User: What surface does this minibinder cover on its target, a 2'-5' RNA ligase family protein from Chelatococcus asaccharovorans?

Target: MAAPAQDMACVSACTIHSPLFCGSRHKNGINLPFQDNLGINITIYSLLMQRIYEAMPAAVRSIWLMPSNDDETLLASLVRDLADRFGTPVFQPHLTLRGDTTTETAALTEAIAAAARQVPVFAEPISSVDITEAYFRAFYARFAVSPTLATLKRSLDPAEAGSFLPHISLLYGTLPAEQTAPAAAAMGRRLAGRRITFDRISVVRSGQDIPISEWSILATAPLTGS

Starting binder: LSLKFGEGEDGARDRETLMLLEMAAAEAFRLGISEETFGELLAEVLEEAARAVGDPARMARIEAIAAFVLEDYRRARRELRRRNRRDPRDY

The predicted pose of the binder on its target:
Amino acid sequence: MAAPAQDMACVSACTIHSPLFCGSRHKNGINLPFQDNLGINITIYSLLMQRIYEAMPAAVRSIWLMPSNDDETLLASLVRDLADRFGTPVFQPHLTLRGDTTTETAALTEAIAAAARQVPVFAEPISSVDITEAYFRAFYARFAVSPTLATLKRSLDPAEAGSFLPHISLLYGTLPAEQTAPAAAAMGRRLAGRRITFDRISVVRSGQDIPISEWSILATAPLTGS
Amino acid sequence: LSLKFGEGEDGARDRETLMLLEMAAAEAFRLGISEETFGELLAEVLEEAARAVGDPARMARIEAIAAFVLEDYRRARRELRRRNRRDPRDY
């Protein structure tokens, strides 16, 4: 059933994305008894789904600074290449300005709009490609904290501004650093000094307990300042 | 793993049970539901079904399928947590 390793769950892969069993078959009545209008299997499923939605945890969100379309295309190709090589997930490249927060989407959307009006489209050079053994910091393009990046971080995540390490991850995984080091050295030679253009800020649904394949953009504000 | 499906209508019902429970598990996983919570919800729903159905042999098969789905769910959540969760929140 898990996204990465589920040979037994492969028999259900096509049904995960199918709305087939969500069709509207209302028969007048909200609290239908078991077995009156539906088979036991469908009744169990419907009740379980209701309970799942009632029990879901508080939503977690993040704020991402996004590369321009051309740079995003390049970075996404690098993420895919590394994922193919190392068997790791594919994800959308981004620079996180604020991580895991339960702040409401509307409040975050207002905040990114305000920040985006103060900052123009800008570019920053990649300073290095670094690795660690931490899953979400395994392999990344690092940036210096420029005045513009510092301004955005302070505006959107003031409590964490002093610990800001701006970066764009290229691989997520728990791999020994010596396994990925040759690829990181090659990537560093390829990318060091390359300027990445940033043109928008997004509010996203993401989190450590949310499968990476389910991360999604909720709102976006283009950088329009001067 | 010893989960086996017979042929005929009973096997077809068991395959449907598996498919529907896997669909529910996939949604719970997408939403970040813990394995303890998913197990509790599943147990609650099955207990209600057992009271309503009155067919112990059929409920035993459904419960066996549910146990398989739950164990797979627990494995998936444990693998997700095995990643170093002390990472910075800015990933």

Model: Its first two helices cover a largely hydrophobic helical stretch, while its tail reaches among neighboring strands and loops. All structures and binding outcomes here are computed, not measured. Each design edits the best binder so far, called the reference.

User: Binder Y91 hydrogen-bonds to target D100 and rests against F136 and W215. Does Y91H damage the interface?

Model: No, predicted binding holds, and the reference stays. Histidine merely grazes target T96, so the contacts don't explain this tolerance.

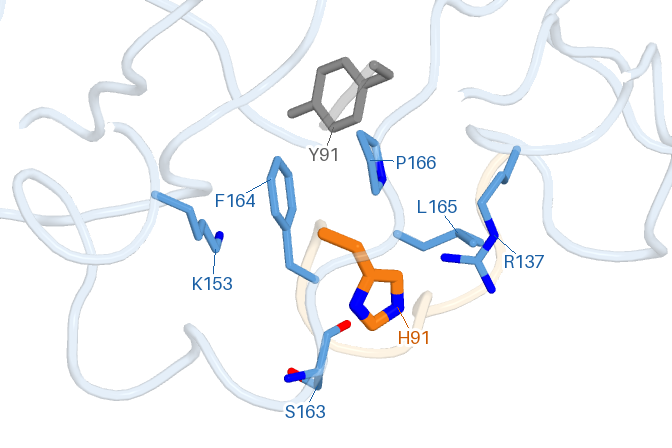
Y91H, with the old side chain gray, the new one orange, and target residues including R137, K153 and F164 blue. The close-ups each come from a single predicted structure, whose polar contacts are dashed; the description keeps to bonds found in a majority of the models.

User: Binder A52 touches target F34. True or false: A52G and the reference bind about equally?

Model: True, as modelled, so alanine stays. Glycine makes no lasting contact, suggesting that this touch is dispensable.

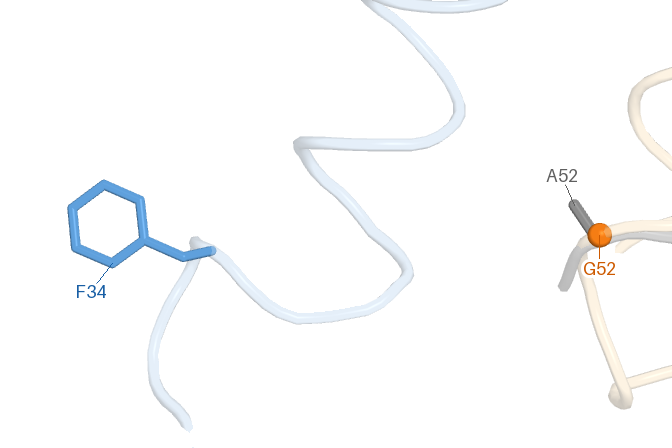
A52G beside target F34.

User: Binder R83 packs against and hydrogen-bonds to target Y135. What does R83E do?

Model: It strengthens predicted binding and becomes the reference. Glutamate keeps only the packing, while binder R89 gains a backbone hydrogen bond with target D100. Reversing the charge may help the arginine-rich tail settle.

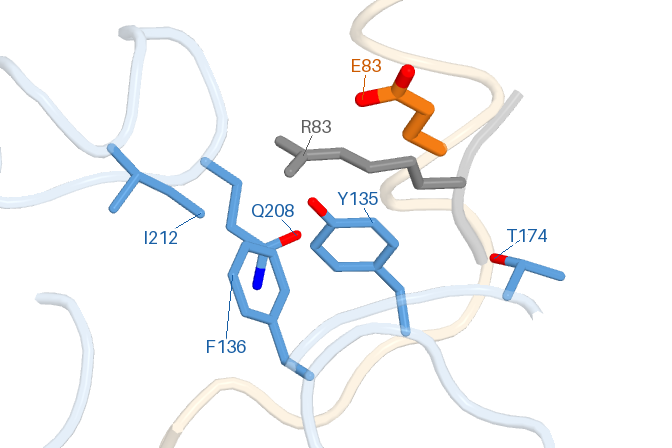
R83E with target Y135, F136 and Q208.

User: Binder E48 forms a salt bridge with target R51, A52 touches target F34, and P88 meets target R137 and Q208. Does E48P+A52M+P88L hurt?

Model: No, predicted binding improves, and all three edits enter the reference. In a shifted pose, proline loses the bridge, methionine reaches target I40 and T43, and leucine meets target F136. Added hydrophobic packing may help, though no edit can be credited alone.

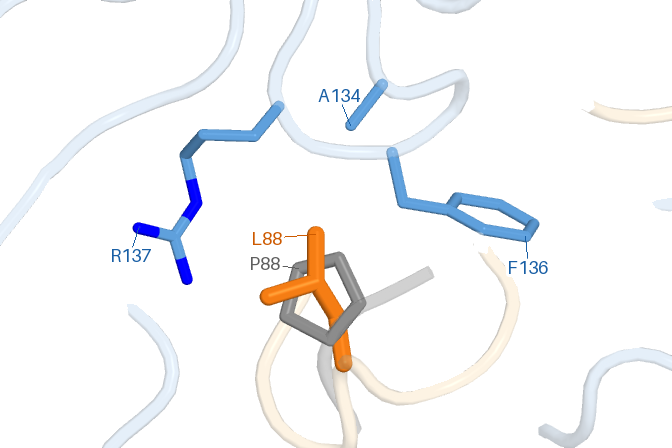
P88L with target A134, F136 and R137.

User: Binder V45 contacts target I44, L47 and L48, while binder P48 lacks a steady partner and R58 grazes target I40 and N41. True or false: V45H+P48N+R58Y binds like the reference?

Model: True in the prediction, so the reference stands. The pose shifts, with histidine retaining target I44 and L48, asparagine hardly engaging, and tyrosine reaching target N37. Gains and losses may cancel.

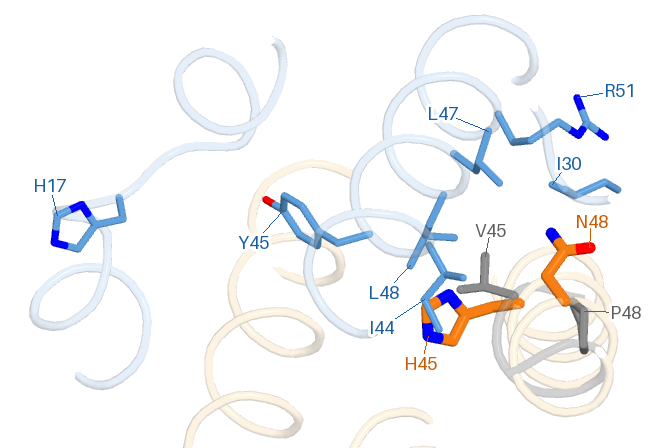
V45H+P48N with target I44, L47 and L48.

User: Binder L41, in the second helix, lies against target R51 and I52. What does L41F do?

Model: It greatly weakens predicted binding. Phenylalanine adds target A55, but binder I33 loses target A55 and M56. The larger ring may crowd out its neighbor.

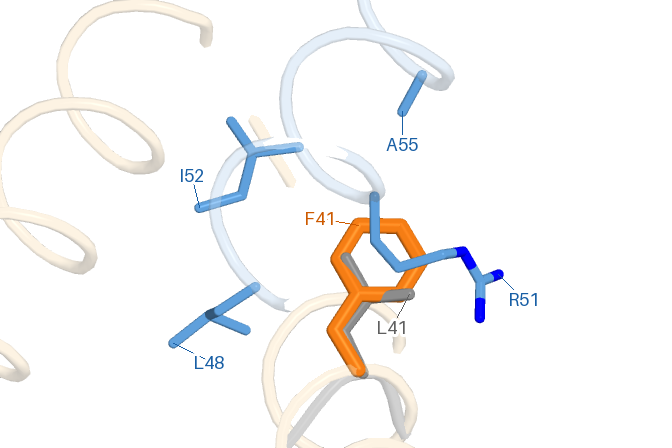
L41F with target R51, I52 and A55.

User: Binder A24 nestles against target Y45 and L48, L21 grazes target I44 and L48, and G32 skims target P57, D209 and I210. Is L21D+A24F+G32M damaging?

Model: Yes, predicted binding suffers severely. No reliable pose emerges, so the new contacts are unknown. Charge beside hydrophobic residues or bulk in tight spaces could be responsible.

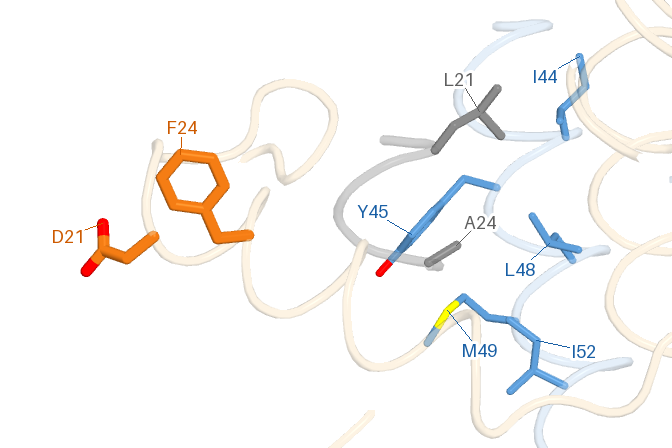
L21D+A24F overlaid on the earlier pose, with target I44, Y45 and L48.

User: Binder P48 has no steady partner, M52 touches target I40 and T43, and E83 touches target Y135. True or false: P48Y+M52E+E83L matches the reference?

Model: False; predicted binding is far worse. The pose shifts, with tyrosine on target I40, T43 and L47, glutamate on I40, and leucine on Y135. Losing methionine's packing or the tail's negative charge may matter, but the effects aren't separable.

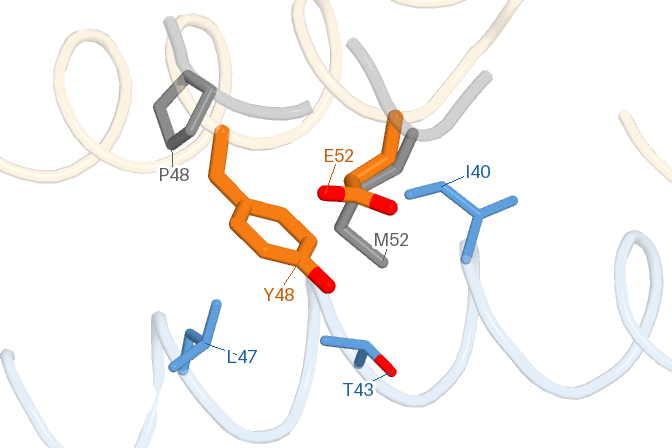
P48Y+M52E with target I40, T43 and L47.

User: In the current reference, binder Y91 contacts target D100, F136, G207, Q208 and W215. Does Y91H do damage here?

Model: Yes, predicted binding falls sharply. Histidine keeps several contacts but loses target G207 and Q208, the pose shifts, and binder R89 and D90 lose backbone hydrogen bonds. Since the starting binder tolerates this edit, the tail's present arrangement may depend more on tyrosine.

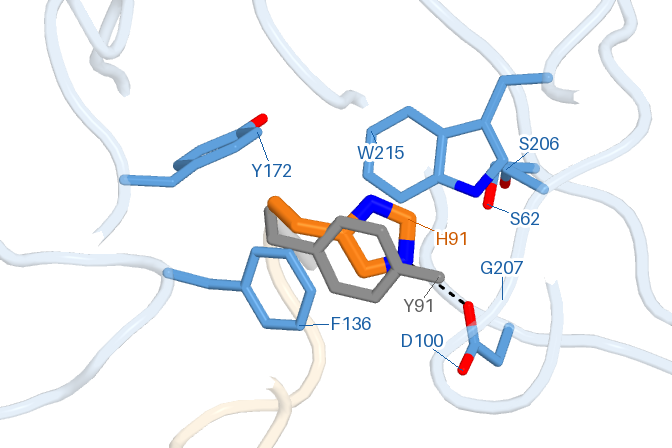
Y91H with target D100, F136, G207 and W215.

User: Binder G54 sits in a loop without a lasting target contact. True or false: G54P leaves binding about equal?

Model: True, as computed, and glycine stays. Proline also has no steady partner, which may explain the tolerance, although binder R30 loses its salt bridge to target E214.

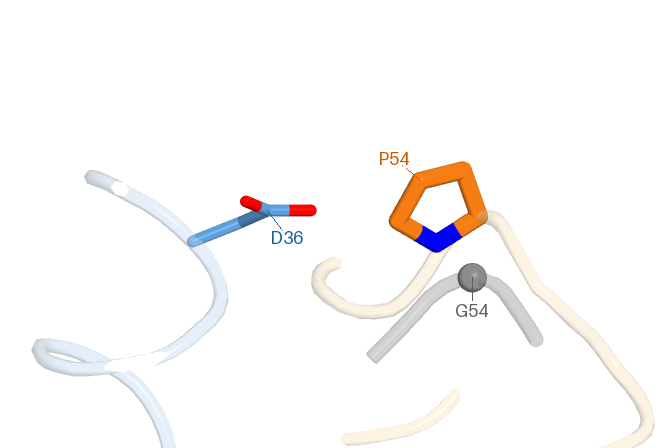
G54P with target D36.

User: Binder L31 ends the first helix against target Y53 and M56. What does L31Y do?

Model: It weakens predicted binding. Tyrosine keeps target M56 but loses Y53 as the pose shifts, suggesting that the ring fits less well than leucine.

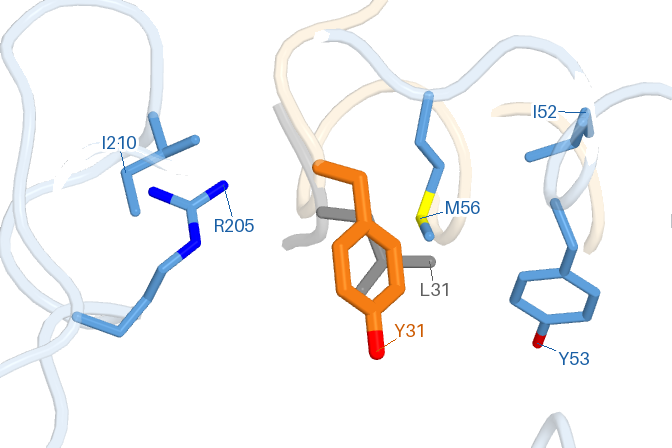
L31Y with target I52, Y53 and M56.

User: Binder G32, in the adjoining loop, only brushes target P57, D209 and I210. Does G32T harm the interface?

Model: Yes, binding is expected to suffer. Threonine presses against target D209 and I210, but the pose moves and binder R30 trades its salt bridge for a place near the like-charged target R205. This turn may need glycine's smallness or flexibility.

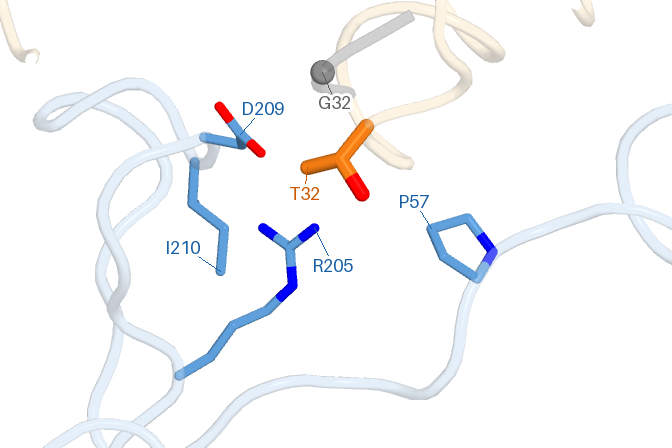
G32T with target P57, D209 and I210.

User: Binder D90 touches target T96 and forms a salt bridge with target R137. True or false: D90E binds about as well?

Model: True, by prediction, so aspartate stays. Glutamate keeps target T96 and pairs with K153 instead, near the negative D157. One salt bridge plausibly replaces the other.

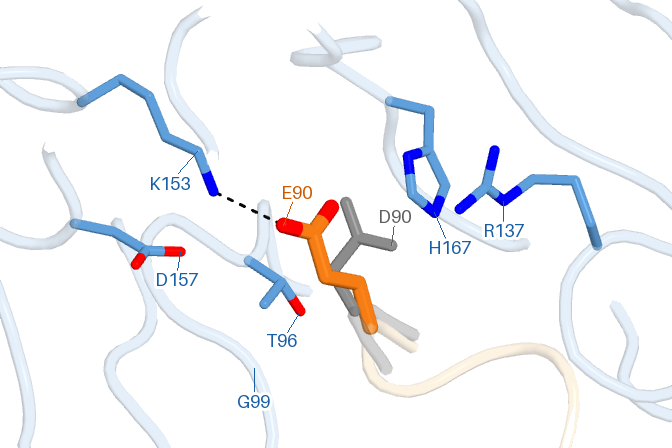
D90E with target T96, R137, K153 and D157.

User: Binder E27 lies against target M49 and Y53, hydrogen-bonding to the latter, while binder L21 and P48 make little or no contact. What does L21F+E27L+P48S do?

Model: It weakens modelled binding. In a shifted pose, phenylalanine meets target I44 and L48, leucine meets target M49, I52 and Y53, and serine brushes target L47. The lost hydrogen bond, or packing lost elsewhere, may outweigh these gains.

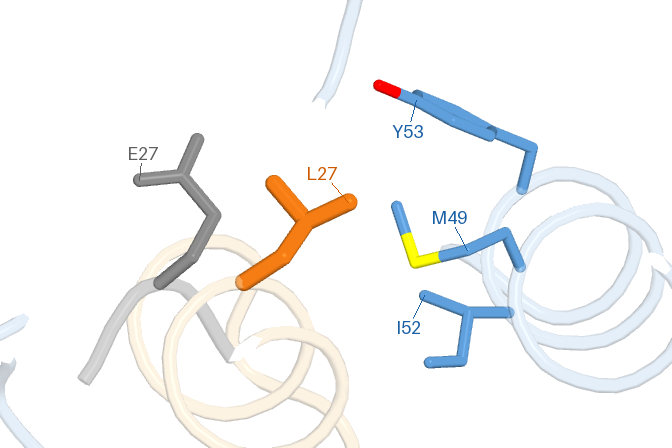
E27L with target M49, I52 and Y53.

User: Binder R13 makes a backbone hydrogen bond with target N41. Does R13Y hurt?

Model: No, predicted binding holds, and the reference is unchanged. Tyrosine keeps that bond and adds target N37, suggesting that the side chain matters little here.

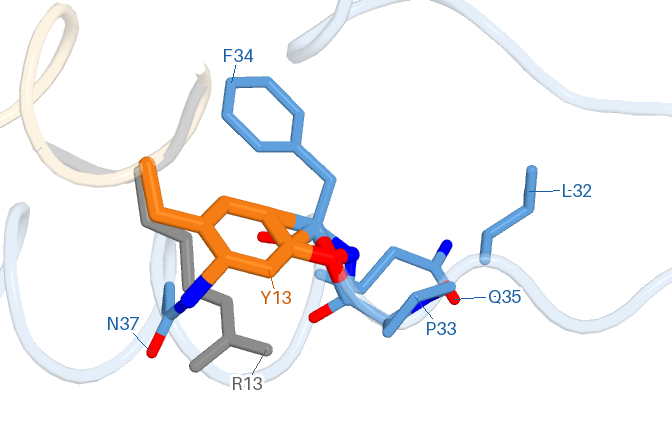
R13Y with target F34, Q35 and N37.

User: Returning to binder L31, against target Y53 and M56, true or false: L31W binds like the reference?

Model: False; it is predicted to bind worse. The pose shifts, and tryptophan touches target M56 and R205 but, like tyrosine, loses Y53. Large aromatics seem ill-suited here.

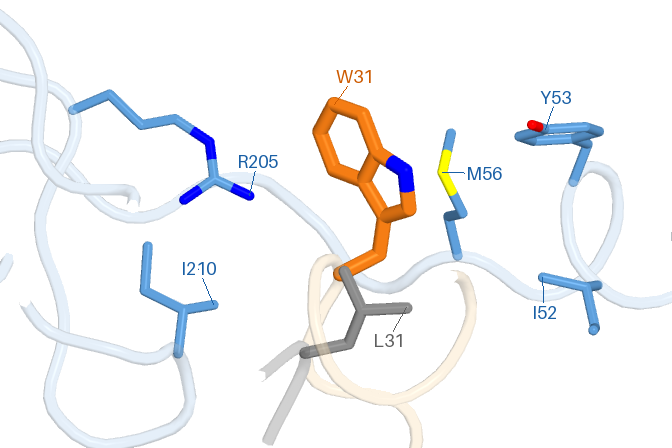
L31W with target Y53, M56 and R205.

User: Binder T17 hydrogen-bonds to target N41, L20 covers target N41, I42 and Y45, and R82 grazes target T174. What does T17S+L20K+R82S do?

Model: It weakens predicted binding. Binder S17 keeps its bond, K20 retains only target Y45, and S82 takes over target Y135 from binder E83. Binder E16 also loses its hydrogen bond to target N41. Reduced packing at position 20 is a plausible cause, but is not isolated.

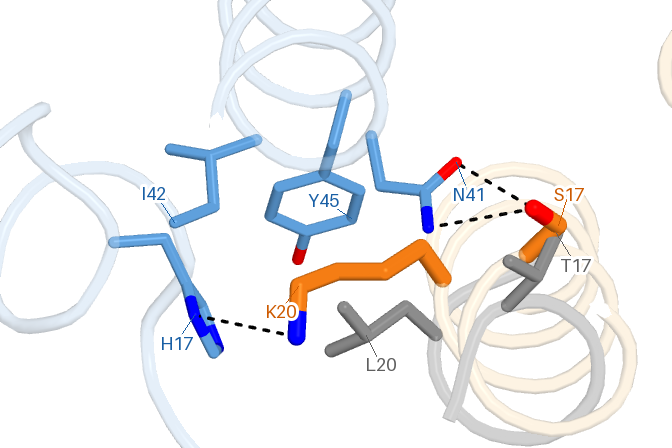
T17S+L20K with target N41, I42 and Y45.

User: Which design is best overall?

Model: The one carrying E48P+A52M+R83E+P88L, which is predicted to bind far better than the start, with a confidently modelled interface.

Final binder: LSLKFGEGEDGARDRETLMLLEMAAAEAFRLGISEETFGELLAEVLEPAARMVGDPARMARIEAIAAFVLEDYRRARRELRRENRRDLRDY

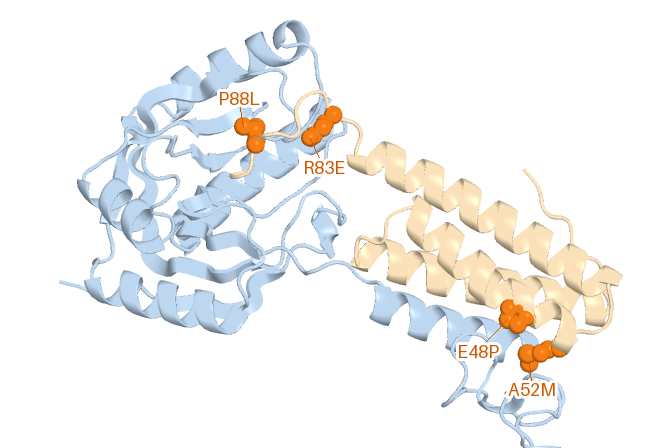
The final complex, with the target pale blue, the binder pale orange, and the side chains of E48P+A52M+R83E+P88L as orange spheres.

User: What does this target want from a binder?

Model: The predictions favor compact hydrophobic side chains along the target helix from I40 to M56: binder L20, A24, L31, I33 and L41, with E27 hydrogen-bonding to target Y53. In the binder's tail, they favor glutamate over arginine at 83, either acidic residue at 90, and, in the improved binder, tyrosine at 91 against target D100, F136 and W215. Binder P48, M52 and L88 are favored as a group, while positions 13 and 54 tolerate the edits tried.

They disfavor aromatics at binder positions 31 and 41 and added bulk at G32. Charges at 20, 21 or 52 and a ring at 24 are suspect, though seen only in combinations. Extra contacts appear to be of little use when they disturb the neighbors' fit.